# Reading side-chain changes in a minibinder against adenylate kinase

The target is adenylate kinase from the Parcubacteria group, an enzyme that transfers phosphate between adenine nucleotides. The site is a largely hydrophobic helical surface, including His78, Phe82, Phe108 and Phe111, next to a loop running from Phe49 to Thr51.

Target sequence: MEKPLNIIFLGLSGSGKGTQVQLLADVMRAHNPVHVVSTGDLFRRLQEFTTDVGKRVKRILQEGGLPFDDLATTLWMHEIAFRVHEHEGIIFDGAPRRLDEAKNIDRFLEFLERKEYTKVAYLSVTPEEITKRLLQRGRADDNITAIEGRIDYFQKSVLPVLDYYREQGRLIEISGEQPVEKVHADIVKALGL

Starting binder sequence: SEDEQKRKERIILGRMYLLYVAFKYGPKMTPEQKQDIIKEAEELVEESPESQPMLDMVRKMLA

This is the structural model for those sequences.
Amino acid sequence: MEKPLNIIFLGLSGSGKGTQVQLLADVMRAHNPVHVVSTGDLFRRLQEFTTDVGKRVKRILQEGGLPFDDLATTLWMHEIAFRVHEHEGIIFDGAPRRLDEAKNIDRFLEFLERKEYTKVAYLSVTPEEITKRLLQRGRADDNITAIEGRIDYFQKSVLPVLDYYREQGRLIEISGEQPVEKVHADIVKALGL
Amino acid sequence: SEDEQKRKERIILGRMYLLYVAFKYGPKMTPEQKQDIIKEAEELVEESPESQPMLDMVRKMLA
Repeated sequence: MEKPLNIIFLGLSGSGKGTQVQLLADVMRAHNPVHVVSTGDLFRRLQEFTTDVGKRVKRILQEGGLPFDDLATTLWMHEIAFRVHEHEGIIFDGAPRRLDEAKNIDRFLEFLERKEYTKVAYLSVTPEEITKRLLQRGRADDNITAIEGRIDYFQKSVLPVLDYYREQGRLIEISGEQPVEKVHADIVKALGL
Repeated sequence: SEDEQKRKERIILGRMYLLYVAFKYGPKMTPEQKQDIIKEAEELVEESPESQPMLDMVRKMLA
């Protein structure tokens, strides 16, 4: 039985990642069911729990922070254990965000015998272009200080993740500074879909 | 009901705990520690039969 394709999809806020994840999922679904594991959605569901954990997560998210990497790991692991069947593909959206989480994902994929069927897509947009796009968008949370914080986090925590995957020859880098249709076409071509 | 919702939340958090502990610490566990985790997972499934996928995975991780 052929193993399904799995994707770790990386990109900064403002890179167009959400749009591209949805377009990619639609293409992959021509081959097999696909589950998009959105860490953001998982945390938003957890924060509604009435337990101490739920209330703590809600407070962290309201303050603009990020819960522990290990908590993210427990969430996507539980989601996969309960929602993803052996013939279904996985797209990780929002994980990993740190090197330790990337290693956890690989170890778990190895346990599932999926690691060699997993590719990593990085939607590359320069910090300058990200800043321009987010300021033009004009949302309340897109002030220059917040944008600079996201870029700083990326450089400190996410770039080592890119290096980890690049050194393994698993990183597919796609320019996000193109029209949506061209970006999508490049992703599909690079993944051999 | 609120009591049933609280029970469901506790069960989900218990599943998450057992999966994480088996995943993170399983390689370093003694056989007795592995038996203790499997027993806790079995007890959770007795209370919540729909939690069986967690037990199946915990058993495979600790095998």

The 63-residue binder meets this site with helices 1 and 3. All structures and binding changes here are computational predictions, not measurements. Each mutant is compared with the baseline, meaning the best design so far.

## 1. Arg15 to Gln

Arg15 to Gln: a better binder, by prediction. In helix 1, the arginine rests against the target's His78 and Phe82. Glutamine keeps the Phe82 contact and hydrogen-bonds to His78, while the binder's Lys24 gains a salt bridge to target Asp70. A shorter, neutral amide plausibly suits this aromatic patch better than a long cation. Gln15 joins the baseline.

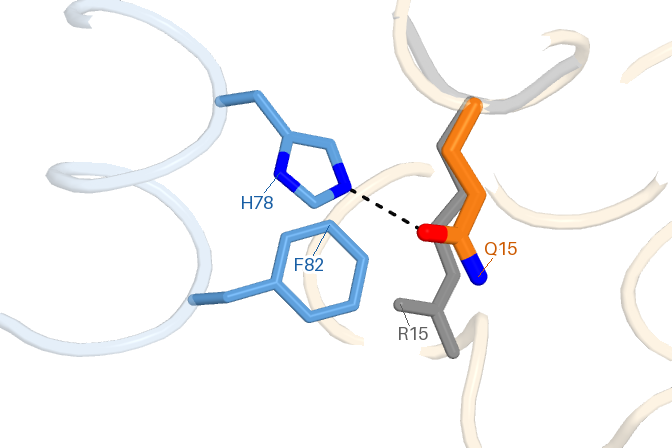
Arg15 to Gln beside His78 and Phe82, with the old side chain gray, the new one orange and target residues blue. Throughout, dashed lines are the polar contacts of just the one model drawn; the discussion ignores those that don't recur across predictions.

## 2. Phe23 to Met

If Phe23 to Met is introduced, the predicted verdict is severe impairment. Phe23, on helix 1, nestles among the target's Met77, Asn104, Arg107 and Phe108, and its backbone hydrogen-bonds to Arg107. The mutant has no reliable docked position. Methionine is hydrophobic too, so the pocket probably needs the particular shape of a flat phenyl ring. Phe23 stays.

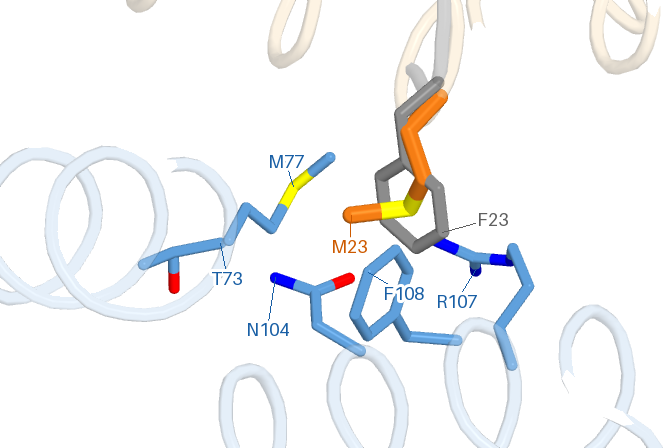
Phe23 to Met among target Thr73, Met77, Asn104, Arg107 and Phe108.

## 3. Ile12 to Glu

After Ile12 to Glu, the binder is expected to show about the same affinity as the baseline. Isoleucine in helix 1 leans on target Phe49. Glutamate keeps that contact, reaches His78 and forms a salt bridge with Arg45, but the binder's Glu9 stops packing against target Thr50. That loss, or the cost of pulling a charge out of water, may cancel the gains. The baseline keeps Ile12.

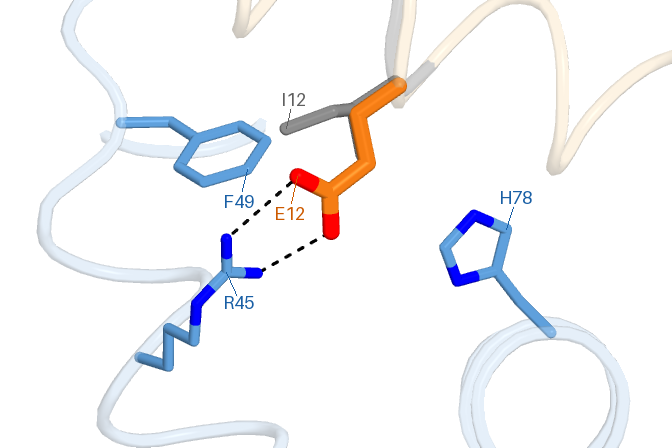
Ile12 to Glu near target Arg45, Phe49 and His78.

## 4. Leu19 to Trp

Leu19 to Trp sharply weakens predicted binding. The leucine, midway along helix 1, fits against the target's His78 and Ala81. With tryptophan, the model cannot place the binder with any certainty. The likely problem is too little room for an indole between the helices. Leu19 is retained.

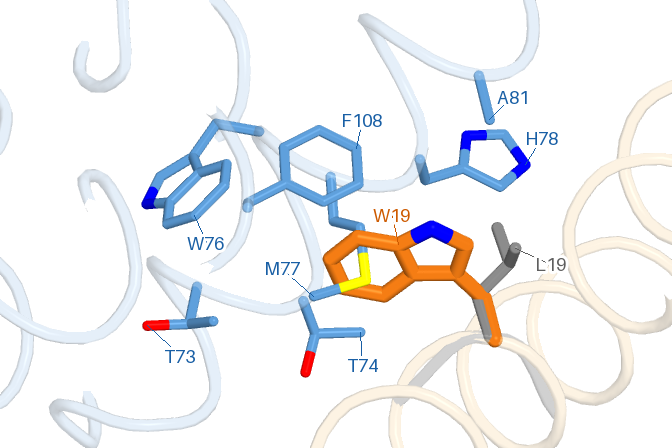
Leu19 to Trp, laid onto the earlier design's pose, near target Thr74, Met77, His78 and Ala81.

## 5. Met16 to Phe, Tyr20 to Asn, Val21 to Ile

Per the model, Met16 to Phe, Tyr20 to Asn and Val21 to Ile together probably lower affinity a great deal. All lie in helix 1. Met16 covers the target's Thr74, Leu75 and His78, Tyr20 lies against Thr74 and hydrogen-bonds to Asp70, and Val21 has no lasting target contact.

No dependable complex emerges. A rigid ring may not fit where methionine bends, and asparagine may fall short of Asp70, but the effects cannot be separated. None is kept.

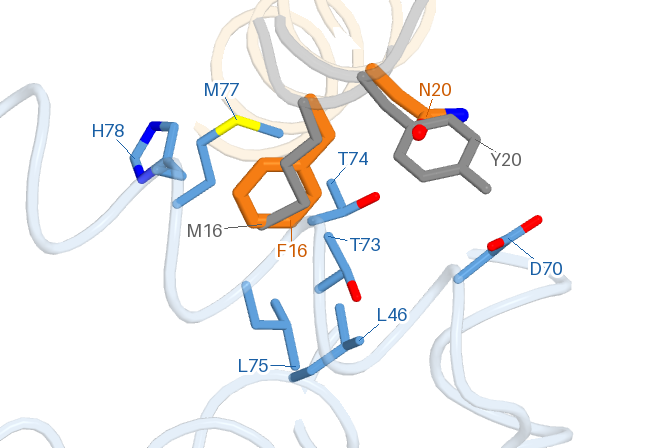
Met16 to Phe and Tyr20 to Asn beside target Asp70, Thr74, Leu75 and His78.

## 6. Val21 to Thr

Val21 to Thr: a better binder in the model. The substitution swaps a methyl for a hydroxyl in helix 1 while keeping the branched shape. Neither residue makes steady contact with the target, so the contacts do not explain the gain. Thr21 is carried forward.

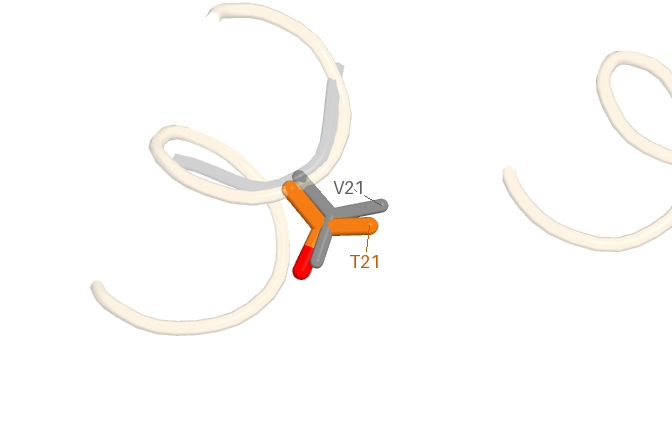
Val21 to Thr, with no target residue close enough to draw.

## 7. Glu50 to Pro

If Glu50 to Pro is introduced, the computed verdict is essentially no change. Both side chains only graze target Phe82 from helix 3. Proline is often tolerated near the start of a helix, which may be why it costs nothing obvious here. Glu50 remains.

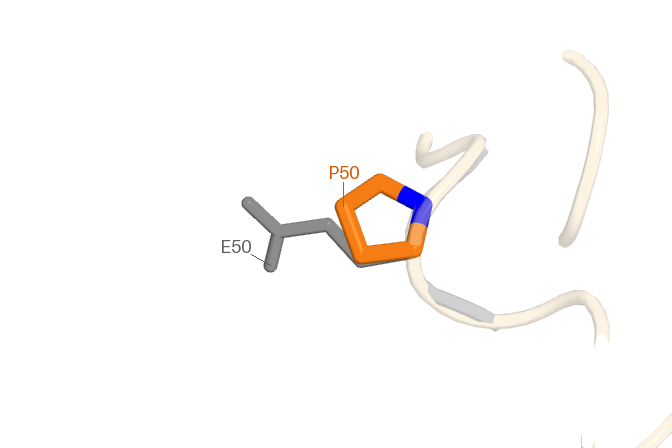
Glu50 to Pro, with no target residue near enough to appear.

## 8. Leu19 to Lys, Tyr20 to Phe, Glu50 to Arg

After Leu19 to Lys, Tyr20 to Phe and Glu50 to Arg, the binder shows a large predicted loss in affinity, and its placement becomes uncertain. Lysine puts a charge where leucine meets target His78. Phenylalanine lacks the hydroxyl that lets Tyr20 hydrogen-bond to target Asp70, and arginine reverses the charge at the fringe near Phe82. The helix 1 substitutions are the likelier causes, though neither is tested alone. The baseline stands.

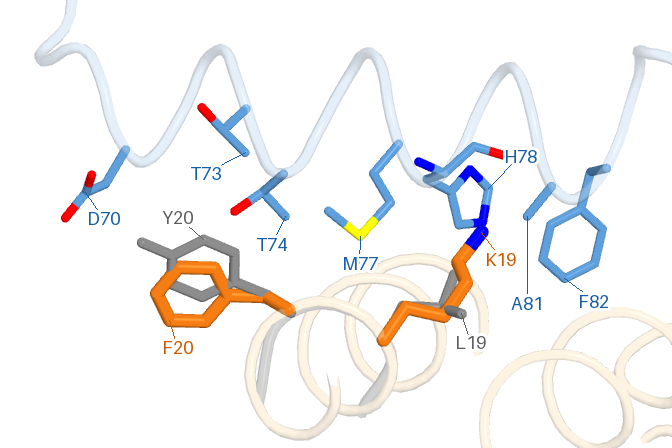
Tyr20 to Phe and Leu19 to Lys, overlaid on the earlier pose, with target Asp70, Thr74, His78 and Ala81.

## 9. Lys6 to Arg, Leu19 to Tyr, Lys60 to Asn

Combining Lys6 to Arg, Leu19 to Tyr and Lys60 to Asn greatly weakens modelled binding. In the baseline, Lys6 brushes target Thr50, Leu19 meets His78, and Lys60 in helix 3 lies against Phe111. The mutant yields no trustworthy arrangement.

Tyrosine may crowd position 19, as tryptophan seems to, which would fit a preference for a compact, nonpolar residue there. However, asparagine also shortens the side chain facing Phe111, so the cause stays open. All are discarded.

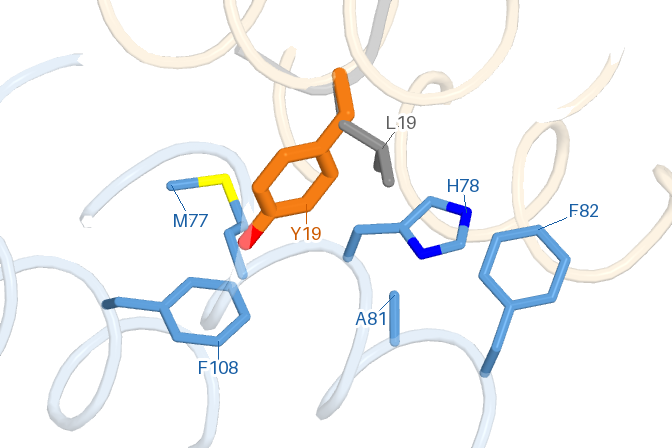
Leu19 to Tyr, placed on the earlier pose, near target Met77, His78, Ala81 and Phe82.

## 10. Gln15 to Lys, Glu50 to Ala, Met57 to Gly

Per the model, Gln15 to Lys, Glu50 to Ala and Met57 to Gly probably cut affinity drastically. The mutant does not settle convincingly on the target. Lysine replaces the amide bonded to target His78, and alanine trims a residue that hardly reaches Phe82. Glycine removes the helix 3 side chain spanning the target's Ala81, Phe108 and Phe111. A cavity and a floppier helix could follow, although this mutant cannot single out that substitution. The baseline is unchanged.

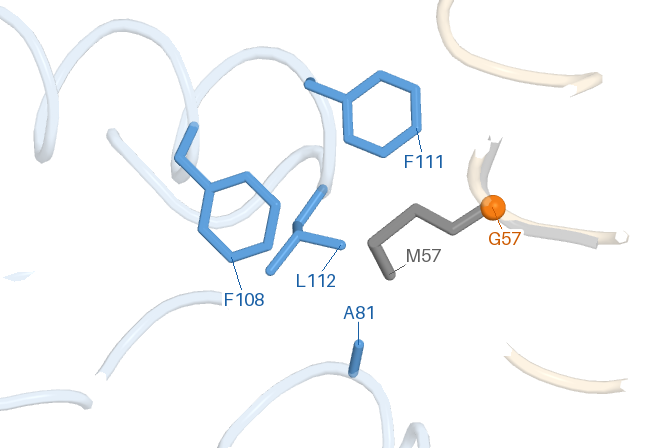
Met57 to Gly, superimposed on the earlier pose, facing target Ala81, Phe108, Phe111 and Leu112.

## 11. Met61 to Leu

Met61 to Leu: a worse binder, as predicted by the model. Near the end of helix 3, methionine touches the target's Phe108 and Phe111, whereas leucine holds only Phe111. The longer, unbranched chain apparently supplies reach that an equally greasy leucine lacks. Met61 stays.

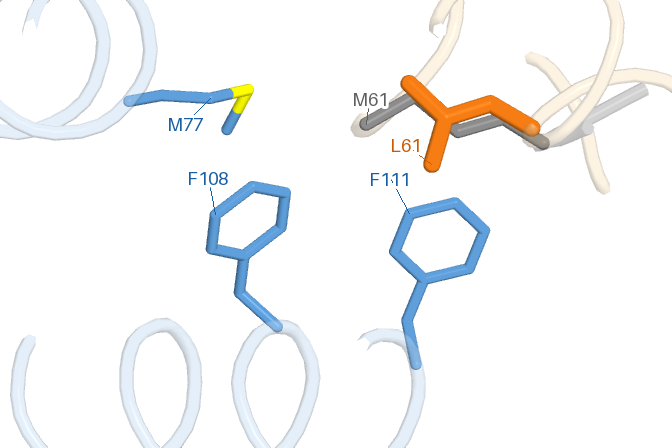
Met61 to Leu beside target Met77, Phe108 and Phe111.

## 12. Glu9 to Asp

If Glu9 to Asp is introduced, the expected verdict is impairment. Glu9, early in helix 1, lies against the target's Phe49 and Thr50 and hydrogen-bonds to both the backbone and side chain of Thr50. Aspartate keeps Phe49 and the backbone bond but loses the rest. The charge is the same, so the missing methylene probably leaves it too short for the loop. Glu9 is kept.

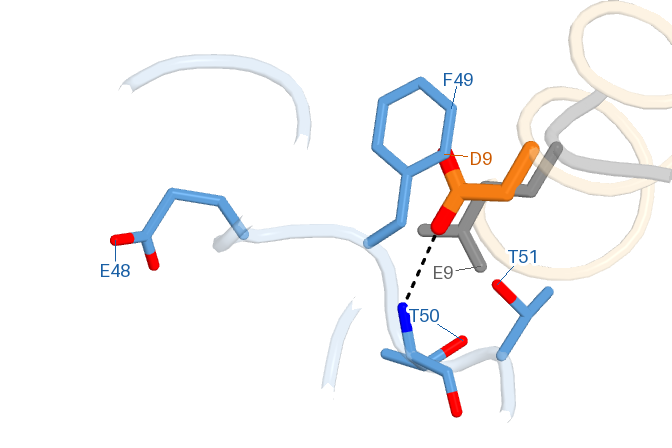
Glu9 to Asp against target Glu48, Phe49, Thr50 and Thr51.

## 13. Glu9 to Ile, Tyr20 to Arg, Phe23 to Trp

After Glu9 to Ile, Tyr20 to Arg and Phe23 to Trp, computed affinity falls far below the baseline, with no credible binding geometry. Isoleucine's side chain cannot hydrogen-bond to target Thr50. Arginine could in principle pair with target Asp70, but gives up the ring lying over Thr73 and Thr74. Tryptophan may overfill the pocket by Met77 and Phe108. Any of these could contribute, and none is adopted.

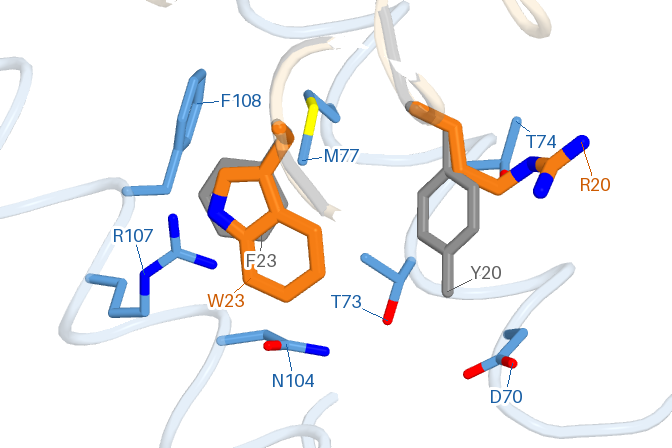
Phe23 to Trp and Tyr20 to Arg, set on the earlier pose, among target Asp70, Thr74, Met77, Arg107 and Phe108.

## 14. Lys6 to Tyr, Gly14 to Ser, Lys24 to Met

Combining Lys6 to Tyr, Gly14 to Ser and Lys24 to Met improves predicted binding. All are in helix 1. Tyr6 settles against target Thr51, where lysine only skims Thr50. Met24 trades the salt bridge with target Asp70 for packing against Asn104. Position 14 has no steady target contact either way, though serine may stiffen the helix relative to glycine. Meanwhile, the binder's Met16 loses touch with target Thr74.

Extra packing at both ends of the helix could explain the gain, but the credit belongs to the set, which enters the baseline.

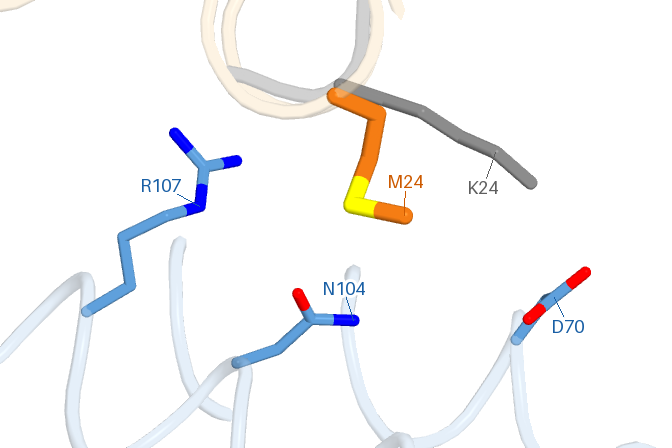
Lys24 to Met near target Asp70, Asn104 and Arg107.

## 15. Glu9 to Asn, Phe23 to Ser, Lys60 to Val

Per the model, Glu9 to Asn, Phe23 to Ser and Lys60 to Val probably reduce affinity severely, and the docking becomes unreliable. Each shortens a contacting side chain: Glu9 at the target's Thr50 loop, Phe23 in the pocket by Phe108, and Lys60 against Phe111. The result agrees with the single substitutions at positions 9 and 23 but says little about Lys60. These are dropped.

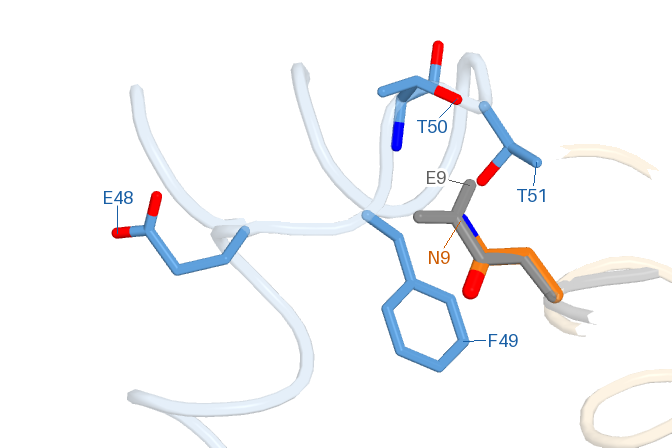
Glu9 to Asn, mapped onto the earlier pose, beside target Glu48, Phe49, Thr50 and Thr51.

## The best design and what the target wants

The best design is mutant 14, which carries Lys6 to Tyr, Gly14 to Ser, Arg15 to Gln, Val21 to Thr and Lys24 to Met. It is predicted to bind far better than the starting design, with a confidently modelled interface.

Final binder sequence: SEDEQYRKERIILSQMYLLYTAFMYGPKMTPEQKQDIIKEAEELVEESPESQPMLDMVRKMLA

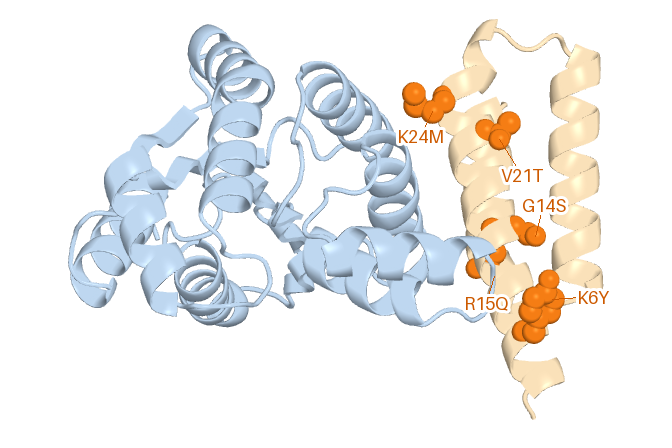
The final complex, with the target pale blue, the binder pale orange and side chains that differ from the start as orange spheres.

On helix 1, the predictions favor phenylalanine at 23 for the target's Met77 and Phe108 pocket, and compact leucine at 19 against His78 and Ala81. They also favor neutral glutamine at 15 to bond with His78, and glutamate at 9 to reach Thr50. On helix 3, methionine at 61 spans the target's Phe108 and Phe111.

The binder's Met16, Tyr20, Met57 and Lys60 look worth keeping, but change only in combinations. Tyr6, Ser14 and Met24 are likewise supported only as a group, and Thr21 helps for no evident reason. Positions 12 and 50 tolerate glutamate and proline, respectively.

The predictions argue against adding bulk at 19, replacing the ring at 23, or shortening the reach at 9 or 61. An added salt bridge alone is no reason to expect tighter binding here, where side-chain shape and length appear to matter more.